# Shaping a nanobody against a prevent-host-death protein

The target is a prevent-host-death protein from Curtobacterium, or possibly one domain of it. Its binding site is largely helical, with a hydrophobic patch flanked by charged side chains.

Target sequence: MTRRDGKPLVLTTKERSDDDEAVLDIAAQLIAAVTVNEHLPLHDRLAIPYPWLKMLSRADQQQFAREIVDVARGSFSLRQPRRLLLEMQAWRNSAEAIAAGWETTEPELLDEPVVVEKP

Starting nanobody: QVQLQESGGGLVQAGGSLRLSCATSTHISSLKNVAWFRQAPGKEREFVAVLRVDYGTTDYANSVKNRFTISRDNAKNTVYLQMNSLKPEDTAVYYCAARKTFPSSRYPELYDNWGQGTQVTVSS

Modelled complex:
């Protein structure tokens, strides 16, 4: 479709538009975390917008800080923001599953089931 | 690079059980996530189960919850998928996959290391 000023328009799905919005929000939060509270380690700064990080070990929090910035850089450089979205979802979902397994006393209340039984 | 090799597939009657094995070329402690995926003919590869190695926690697809159990044997560098109460819709090629980073995912795109697959066929 073409507008009156001659510039083309792009037709897209609601899902893709929502994903693009989510990726922009993540990028803004990462930029803010890198540039604000520079007296704190990056993983502590990232725990402000992503408080679920506190459910993870310190080593995993530090790994998140290193890896998510690199994923973002690569994803935007290649214009493939889906990878960033999926990685952030994976980090959040994994942290929530660990928290649910750690505090599970009424499993039917959890959105994503976690098996607490050990081999 | 990490090499993964599945085994233990075969033909089994509905209601039966089968145990799949995923042998890894490295110590399991060097992997963060080991997952099982499956692919039926004409369908997309779908998530089955994941073991988060460092935390000892697991997650399962709703379709296999309470029927499948993922476990490990560190001495043998092997991850298992115990499949009970098998149904014809469980018929698929089963793949082992691994990540060296913490976050697990239900999306195959995030897994770097894959096995060749083992066929499971469940007859009615």
């Amino acid at each position: 479709m073409t507008r009156r000023d001659g510039k083309p328009l792009v037709l897209t799905t609601k899902e893709r538009s929502d994903d693009d919005e989510a990726v922009l929000d993540i990028a803004a939060q990462l930029i803010a975390a890198v540039t604000v509270n520079e007296h704190l380690p990056l993983h502590d700064r990232l725990a402000i917008p992503y408080p679920w990080l506190k459910m993870l070990s310190r080593a995993d929090q530090q790994q998140f800080a290193r890896e998510i910035v690199d994923v973002a850089r690569g994803s935007f450089s290649l214009r493939q923001p889906r990878r960033l979205l999926l990685e952030m979802q994976a980090w959040r979902n994994s942290a929530e599953a660990i928290a649910a397994g750690w505090e599970t006393t009424e499993p039917e209340l959890l959105d994503e089931p976690v098996v607490v039984e050990k081999p | 690079q990490v090499q993964l090799q599945e085994s233990g597939g075969g033909l089994v009657q509905a209601g039966g059980s089968l145990r799949l094995s995923c042998a890894t070329s490295t110590h399991i402690s060097s992997l963060k996530n080991v997952a099982w995926f499956r692919q039926a003919p004409g369908k997309e590869r779908e998530f089955v189960a994941v073991l988060r190695v460092d935390y000892g926690t697991t997650d399962y697809a709703n379709s296999v919850k309470n029927r499948f159990t993922i476990s490990r044997d560190n001495a043998k560098n092997t991850v298992y998928l115990q499949m009970n109460s098998l149904k014809p819709e469980d018929t698929a090629v089963y793949y082992c996959a691994a990540r060296k980073t913490f976050p697990s995912s239900r999306y195959p795109e995030l897994y770097d290391n894959w096995g060749q697959g083992t066929q499971v066929t469940v007859s009615s």

All structures and binding effects here are computed, not measured. Residues are numbered sequentially along each chain, without an antibody numbering scheme.

At the start, the binder's CDR3 loop supplies most of the interface. Its F102 and P103 lie against the patch around target W91, its S104 hydrogen-bonds to target S94, and its Y107 and L110 meet target L86. Binder R99 and E109 form salt bridges with target E87 and R82, respectively. From CDR2, Y55 reaches target D60 and I98.

Each mutant is built from and compared with the reference, meaning the best design so far.

## 1. L110I

Can you tell whether the L110I mutant binds less or more avidly than the reference? Less avidly, by prediction.

In CDR3, L110 nestles against target R83, L86 and E87. With isoleucine, no reliable pose emerges. The side chains are equal in size, so branching nearer the backbone probably spoils the fit.

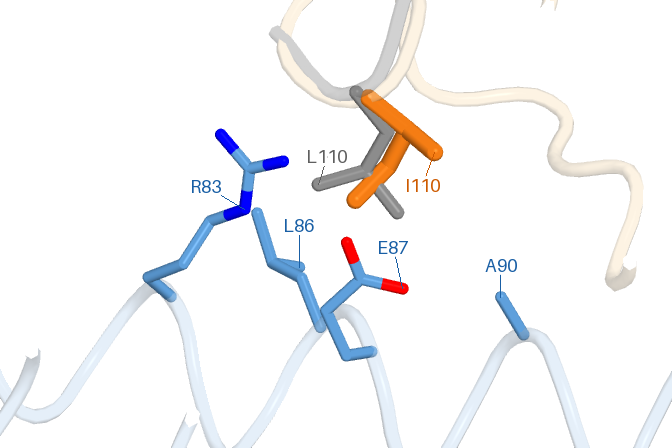
L110I laid onto the earlier pose, with the old side chain gray, the new one orange, and target R83, L86, E87 and A90 blue. The close-ups each come from a single predicted structure, whose polar contacts are dashed; only those that persist from model to model count as bonds in the text.

## 2. T58V

True or false: T58V costs some binding? False; predicted binding is retained.

T58 in CDR2 only grazes target V115. Valine trades its hydroxyl for a methyl and, in a shifted pose, brushes target W102 and E103. Such marginal contacts seem to matter little, and the swap is not kept.

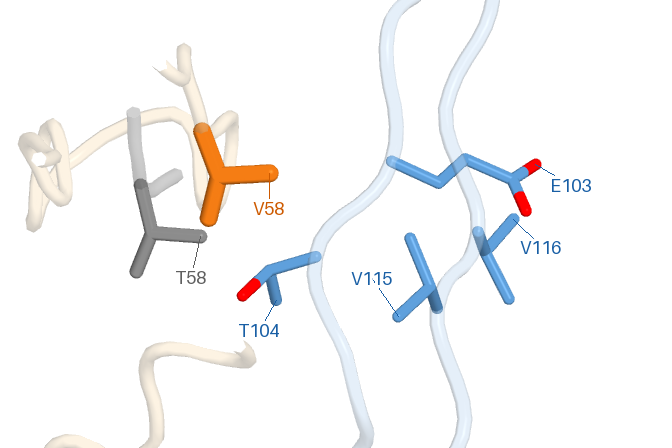
T58V near target E103, T104, V115 and V116.

## 3. L110N

Would L110N make this binder worse or better? Worse, the prediction says.

Asparagine is shorter and more polar than leucine, and the binder no longer settles convincingly. Target L86 and the carbon stems of R83 and E87 presumably prefer a hydrophobic partner, although L110I suggests that shape matters too.

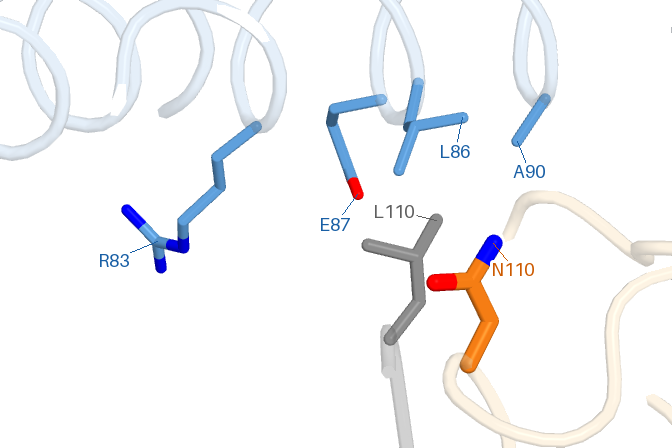
L110N near target R83, L86, E87 and A90.

## 4. P103Y

What does P103Y do to binding? It weakens predicted binding.

The compact proline in CDR3 rests on target A90 and W91, whereas the mutant cannot be placed with confidence. Tyrosine may crowd this spot, and removing proline may also loosen the loop.

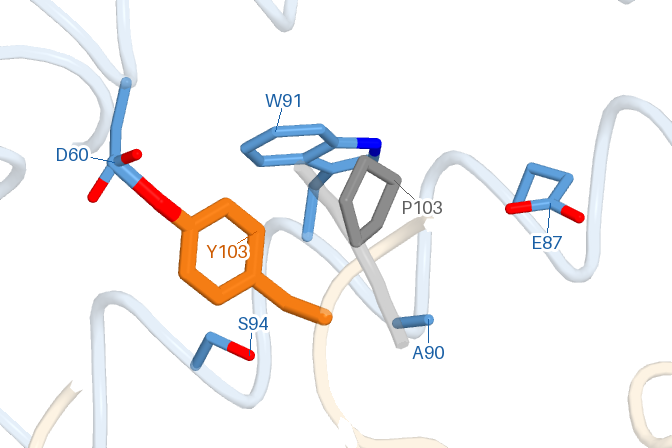
P103Y near target D60, E87, A90, W91 and S94.

## 5. D112W

Good or bad for binding: D112W? Bad, as modelled.

D112 in CDR3 has no lasting contact with the target, yet tryptophan leaves the pose uncertain. The contacts do not explain this; a bulky ring might disturb the base of the loop.

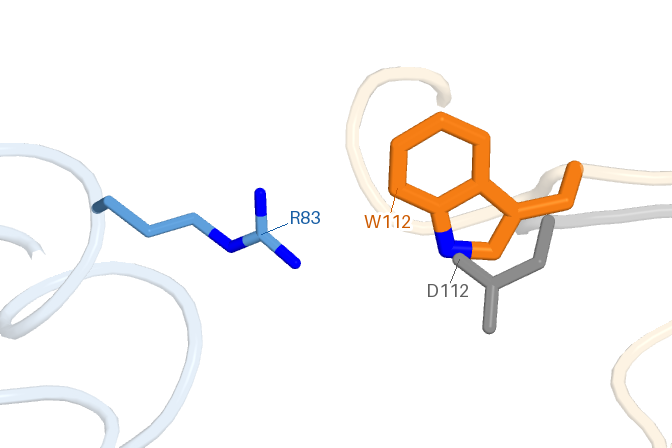
D112W near target R83.

## 6. S105L

Would you say the S105L mutant binds less or more avidly than the reference? It is predicted to bind less avidly.

This CDR3 serine just skims target A90, and with leucine no clear binding arrangement appears. There may be too little room for a larger side chain.

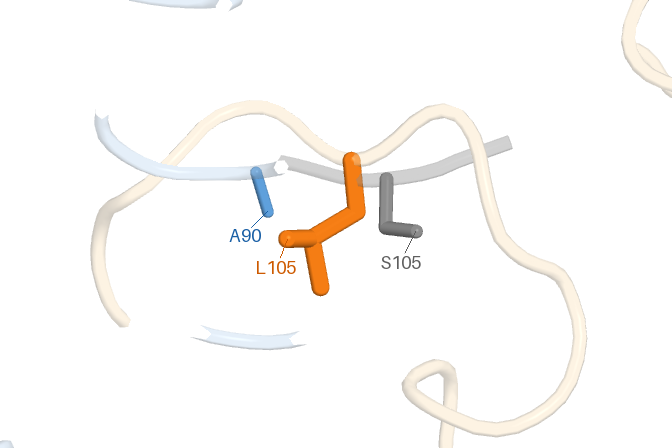
S105L near target A90.

## 7. K100I

True or false: K100I costs some binding? False; computed binding stays about level.

The pose moves, but neither lysine nor isoleucine consistently touches the target from this CDR3 position. The positive charge appears dispensable, though with nothing gained, lysine stays.

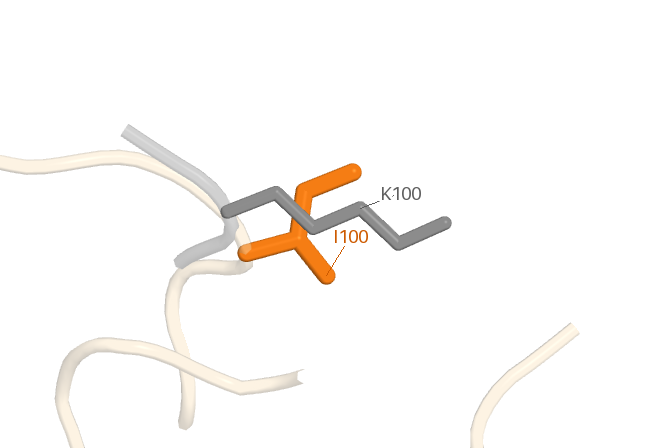
K100I, with no target residue close enough to draw.

## 8. K100S

Hypothetically, would K100S make binding worse or better? Neither, by prediction.

Again the pose shifts, and serine finds no steady partner on the target. Charged, hydrophobic and small polar residues all fare alike here, as expected of a side chain outside the interface.

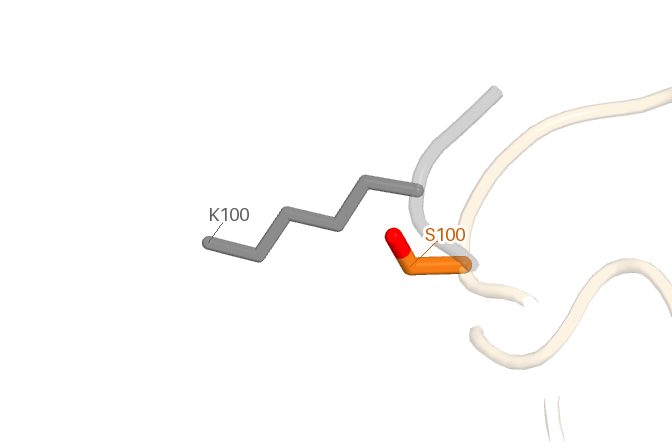
K100S, with no target residue within drawing range.

## 9. P103F

What does P103F do to binding? Modelled binding weakens.

Proline's fit against target A90 and W91 again gives way to an ill-defined pose. Phenylalanine lacks tyrosine's hydroxyl, so that group alone is unlikely to explain P103Y. The starting design remains the reference.

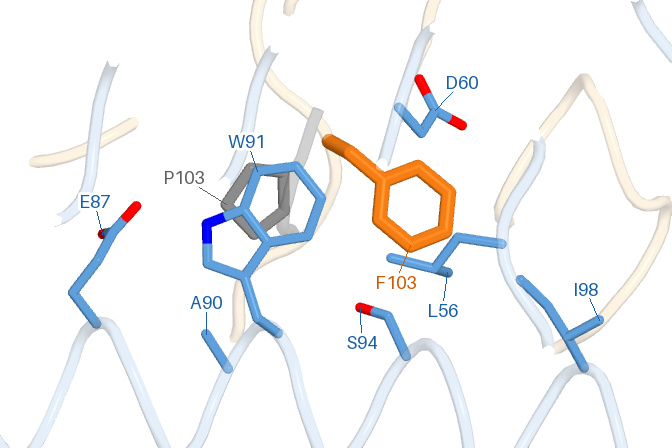
P103F near target residues including A90, W91, S94 and I98.

## 10. R52F

Is R52F good or bad for binding? Good, as predicted, and this mutant becomes the reference.

R52 in CDR2 hardly reaches target A97, while phenylalanine lies against target S94, A97 and I98. An uncharged ring plausibly suits this mostly nonpolar helix face better than arginine does.

The pose also adjusts. Binder D59 now touches target A97, and binder F102 gains a backbone hydrogen bond with target Q63. Binder R99 moves away from the like-charged target R83, while the salt bridges of binder R99 and E109 are lost.

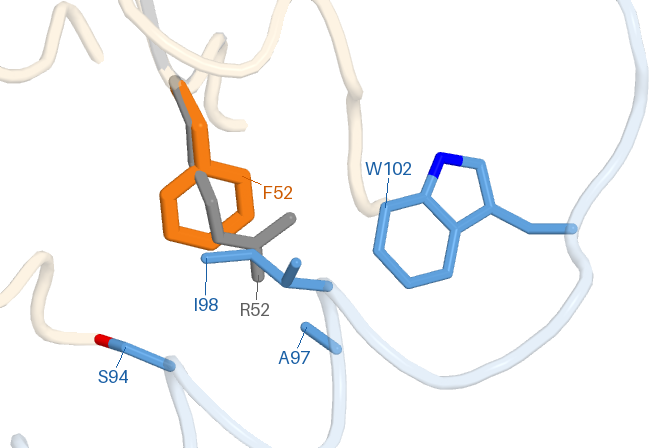
R52F, with the old binder laid onto the new pose, near target S94, A97, I98 and W102.

## 11. F52V

Does the F52V mutant bind less or more avidly than the reference? Far less avidly, by prediction.

Without the ring against target S94, A97 and I98, the binder finds no dependable pose. Valine is hydrophobic but probably too short to reach the helix, so F52 stays.

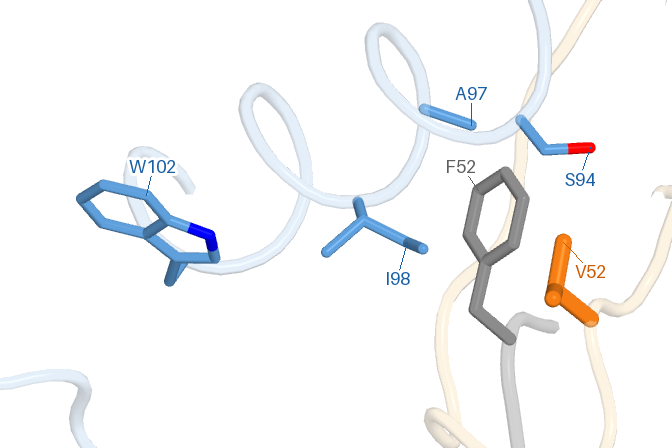
F52V near target S94, A97, I98 and W102.

## 12. F102Y

True or false: F102Y costs some binding? False; predicted binding improves greatly, and the swap joins R52F in the reference.

Binder F102 lies among target L56, D60, W91, S94 and I98, with a backbone hydrogen bond to Q63. Tyrosine instead rests against target Q63 and E67. Its hydroxyl may favor these more polar surroundings, although no hydrogen bond from it is seen.

As the pose shifts, binder F52 trades target I98 for N93, and binder T57 replaces D59 against target A97. Binder S104 loses its backbone hydrogen bond to target S94, and binder D54 approaches the like-charged target D60. The gain may therefore reflect the whole rearrangement.

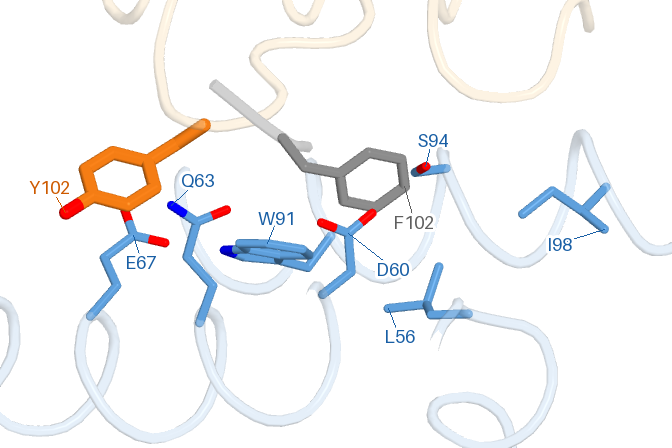
F102Y near target residues including D60, Q63, E67 and W91.

## 13. P103E

Would P103E make this binder worse or better? Much worse, as computed.

Glutamate puts a flexible, charged side chain where proline meets the nonpolar target A90 and W91, and the pose becomes unreliable. Since aromatic and acidic replacements both lose ground, proline's compact, rigid shape is probably what counts.

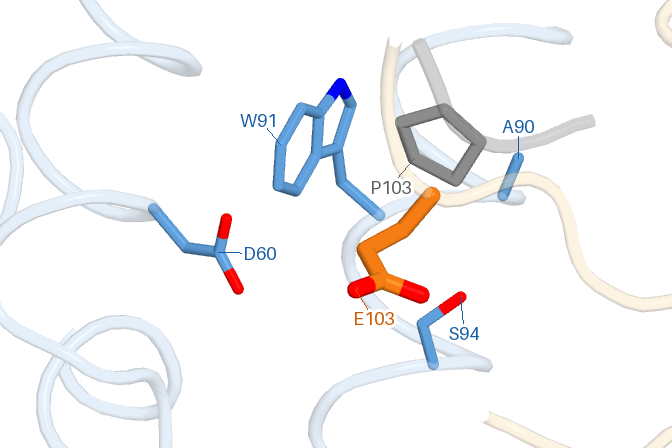
P103E near target D60, A90, W91 and S94.

## 14. T101S

What does T101S do to binding? Nothing notable; predicted binding holds steady.

T101 in CDR3 lightly brushes target Q63. Serine, a methyl group smaller, makes a backbone hydrogen bond with that residue in a shifted pose. A new hydrogen bond need not bring a net gain, and threonine stays.

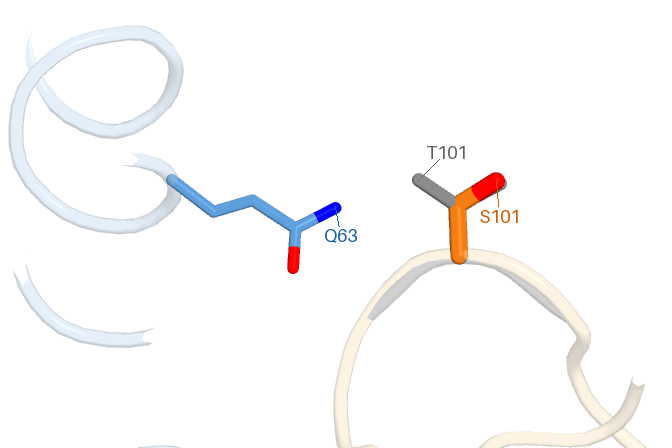
T101S, with the old binder laid onto the new pose, near target Q63.

## 15. F52Y

Good or bad for binding: F52Y? Neither, as modelled.

Tyrosine keeps the contact with target S94 and A97 but not N93. The salt bridge from binder E109 to target R82, present again in the reference, also drops out. Either aromatic ring seems able to cover the helix, and F52 is retained.

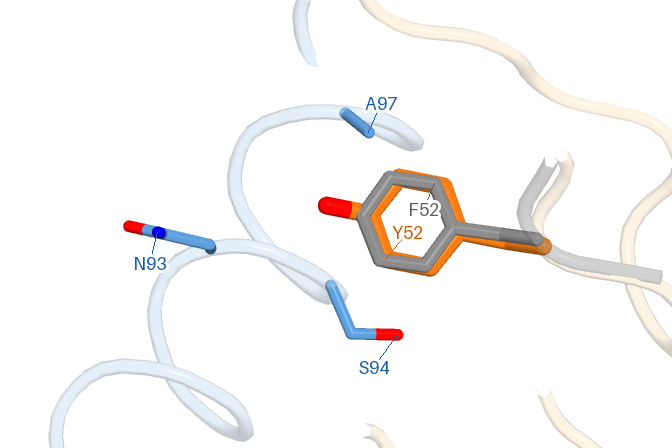
F52Y near target N93, S94 and A97.

## 16. Y107I

Do you expect the Y107I mutant to bind less or more avidly than the reference? The prediction is far less avidly.

By now, Y107 in CDR3 spreads across target L86, Q89 and A90 and hydrogen-bonds to N93. Isoleucine offers neither a broad ring nor a hydroxyl, and no trustworthy pose results. This swap cannot tell us which feature matters more.

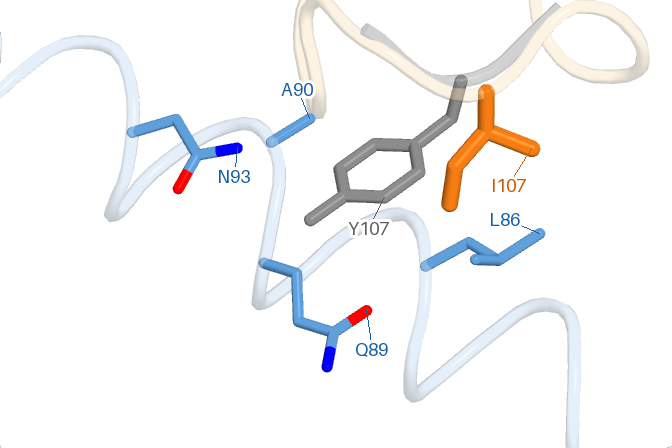
Y107I laid onto the earlier pose, near target L86, Q89, A90 and N93.

## 17. L51V

True or false: L51V costs some binding? True; predicted binding falls sharply.

Neither residue steadily touches the target from this CDR2 position, but the pose shifts. Binder F52 loses its contact with target N93, binder Y107 loses its hydrogen bond to that residue, and binder S105 leaves target A90. Binder Y102 gains contact with target W91, evidently too little to compensate. Leucine may support the binding loops from within.

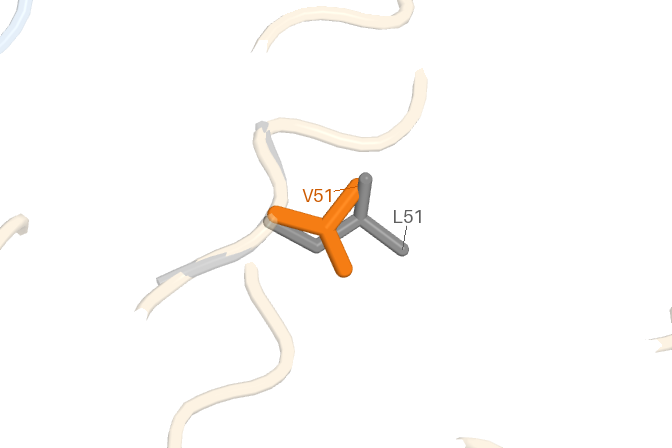
L51V, with the old binder laid onto the new pose and no target residue close enough to draw.

## What this target wants

The best design is R52F+F102Y, predicted to bind far better than the start, with moderate confidence in its modelled interface.

Final sequence: QVQLQESGGGLVQAGGSLRLSCATSTHISSLKNVAWFRQAPGKEREFVAVLFVDYGTTDYANSVKNRFTISRDNAKNTVYLQMNSLKPEDTAVYYCAARKTYPSSRYPELYDNWGQGTQVTVSS

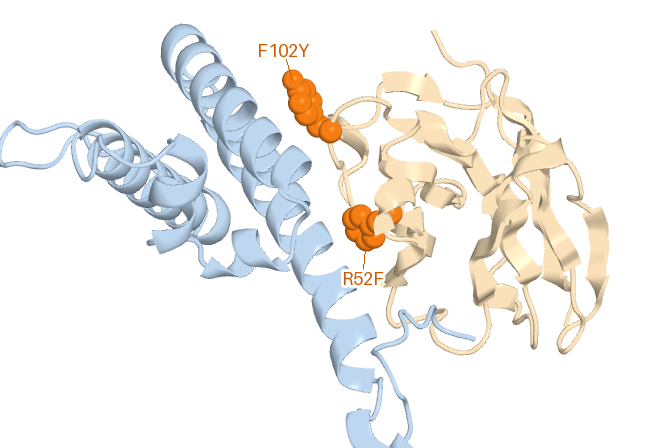
The final complex, with the target pale blue, the binder pale orange and the R52F+F102Y side chains as orange spheres.

The predictions favor an aromatic ring at binder position 52, against target S94 and A97, and tyrosine at 102, beside target Q63 and E67. They also favor keeping the binder's rigid P103 on target A90 and W91, its Y107 spanning target L86 to N93, and its L110 against target R83, L86 and E87. Around this core, binder K32, R99 and E109 form salt bridges with target D60, E87 and R82, respectively, though no swap tests them directly.

The changes to avoid, by prediction, are valine or arginine at binder position 52, aromatic or acidic residues at 103, leucine at 105, isoleucine at 107, and isoleucine or asparagine at 110. Binder positions 58, 100 and 101 tolerate the swaps tried. A lack of target contact does not guarantee such freedom, however: the predictions favor leaving binder L51 and D112 in place.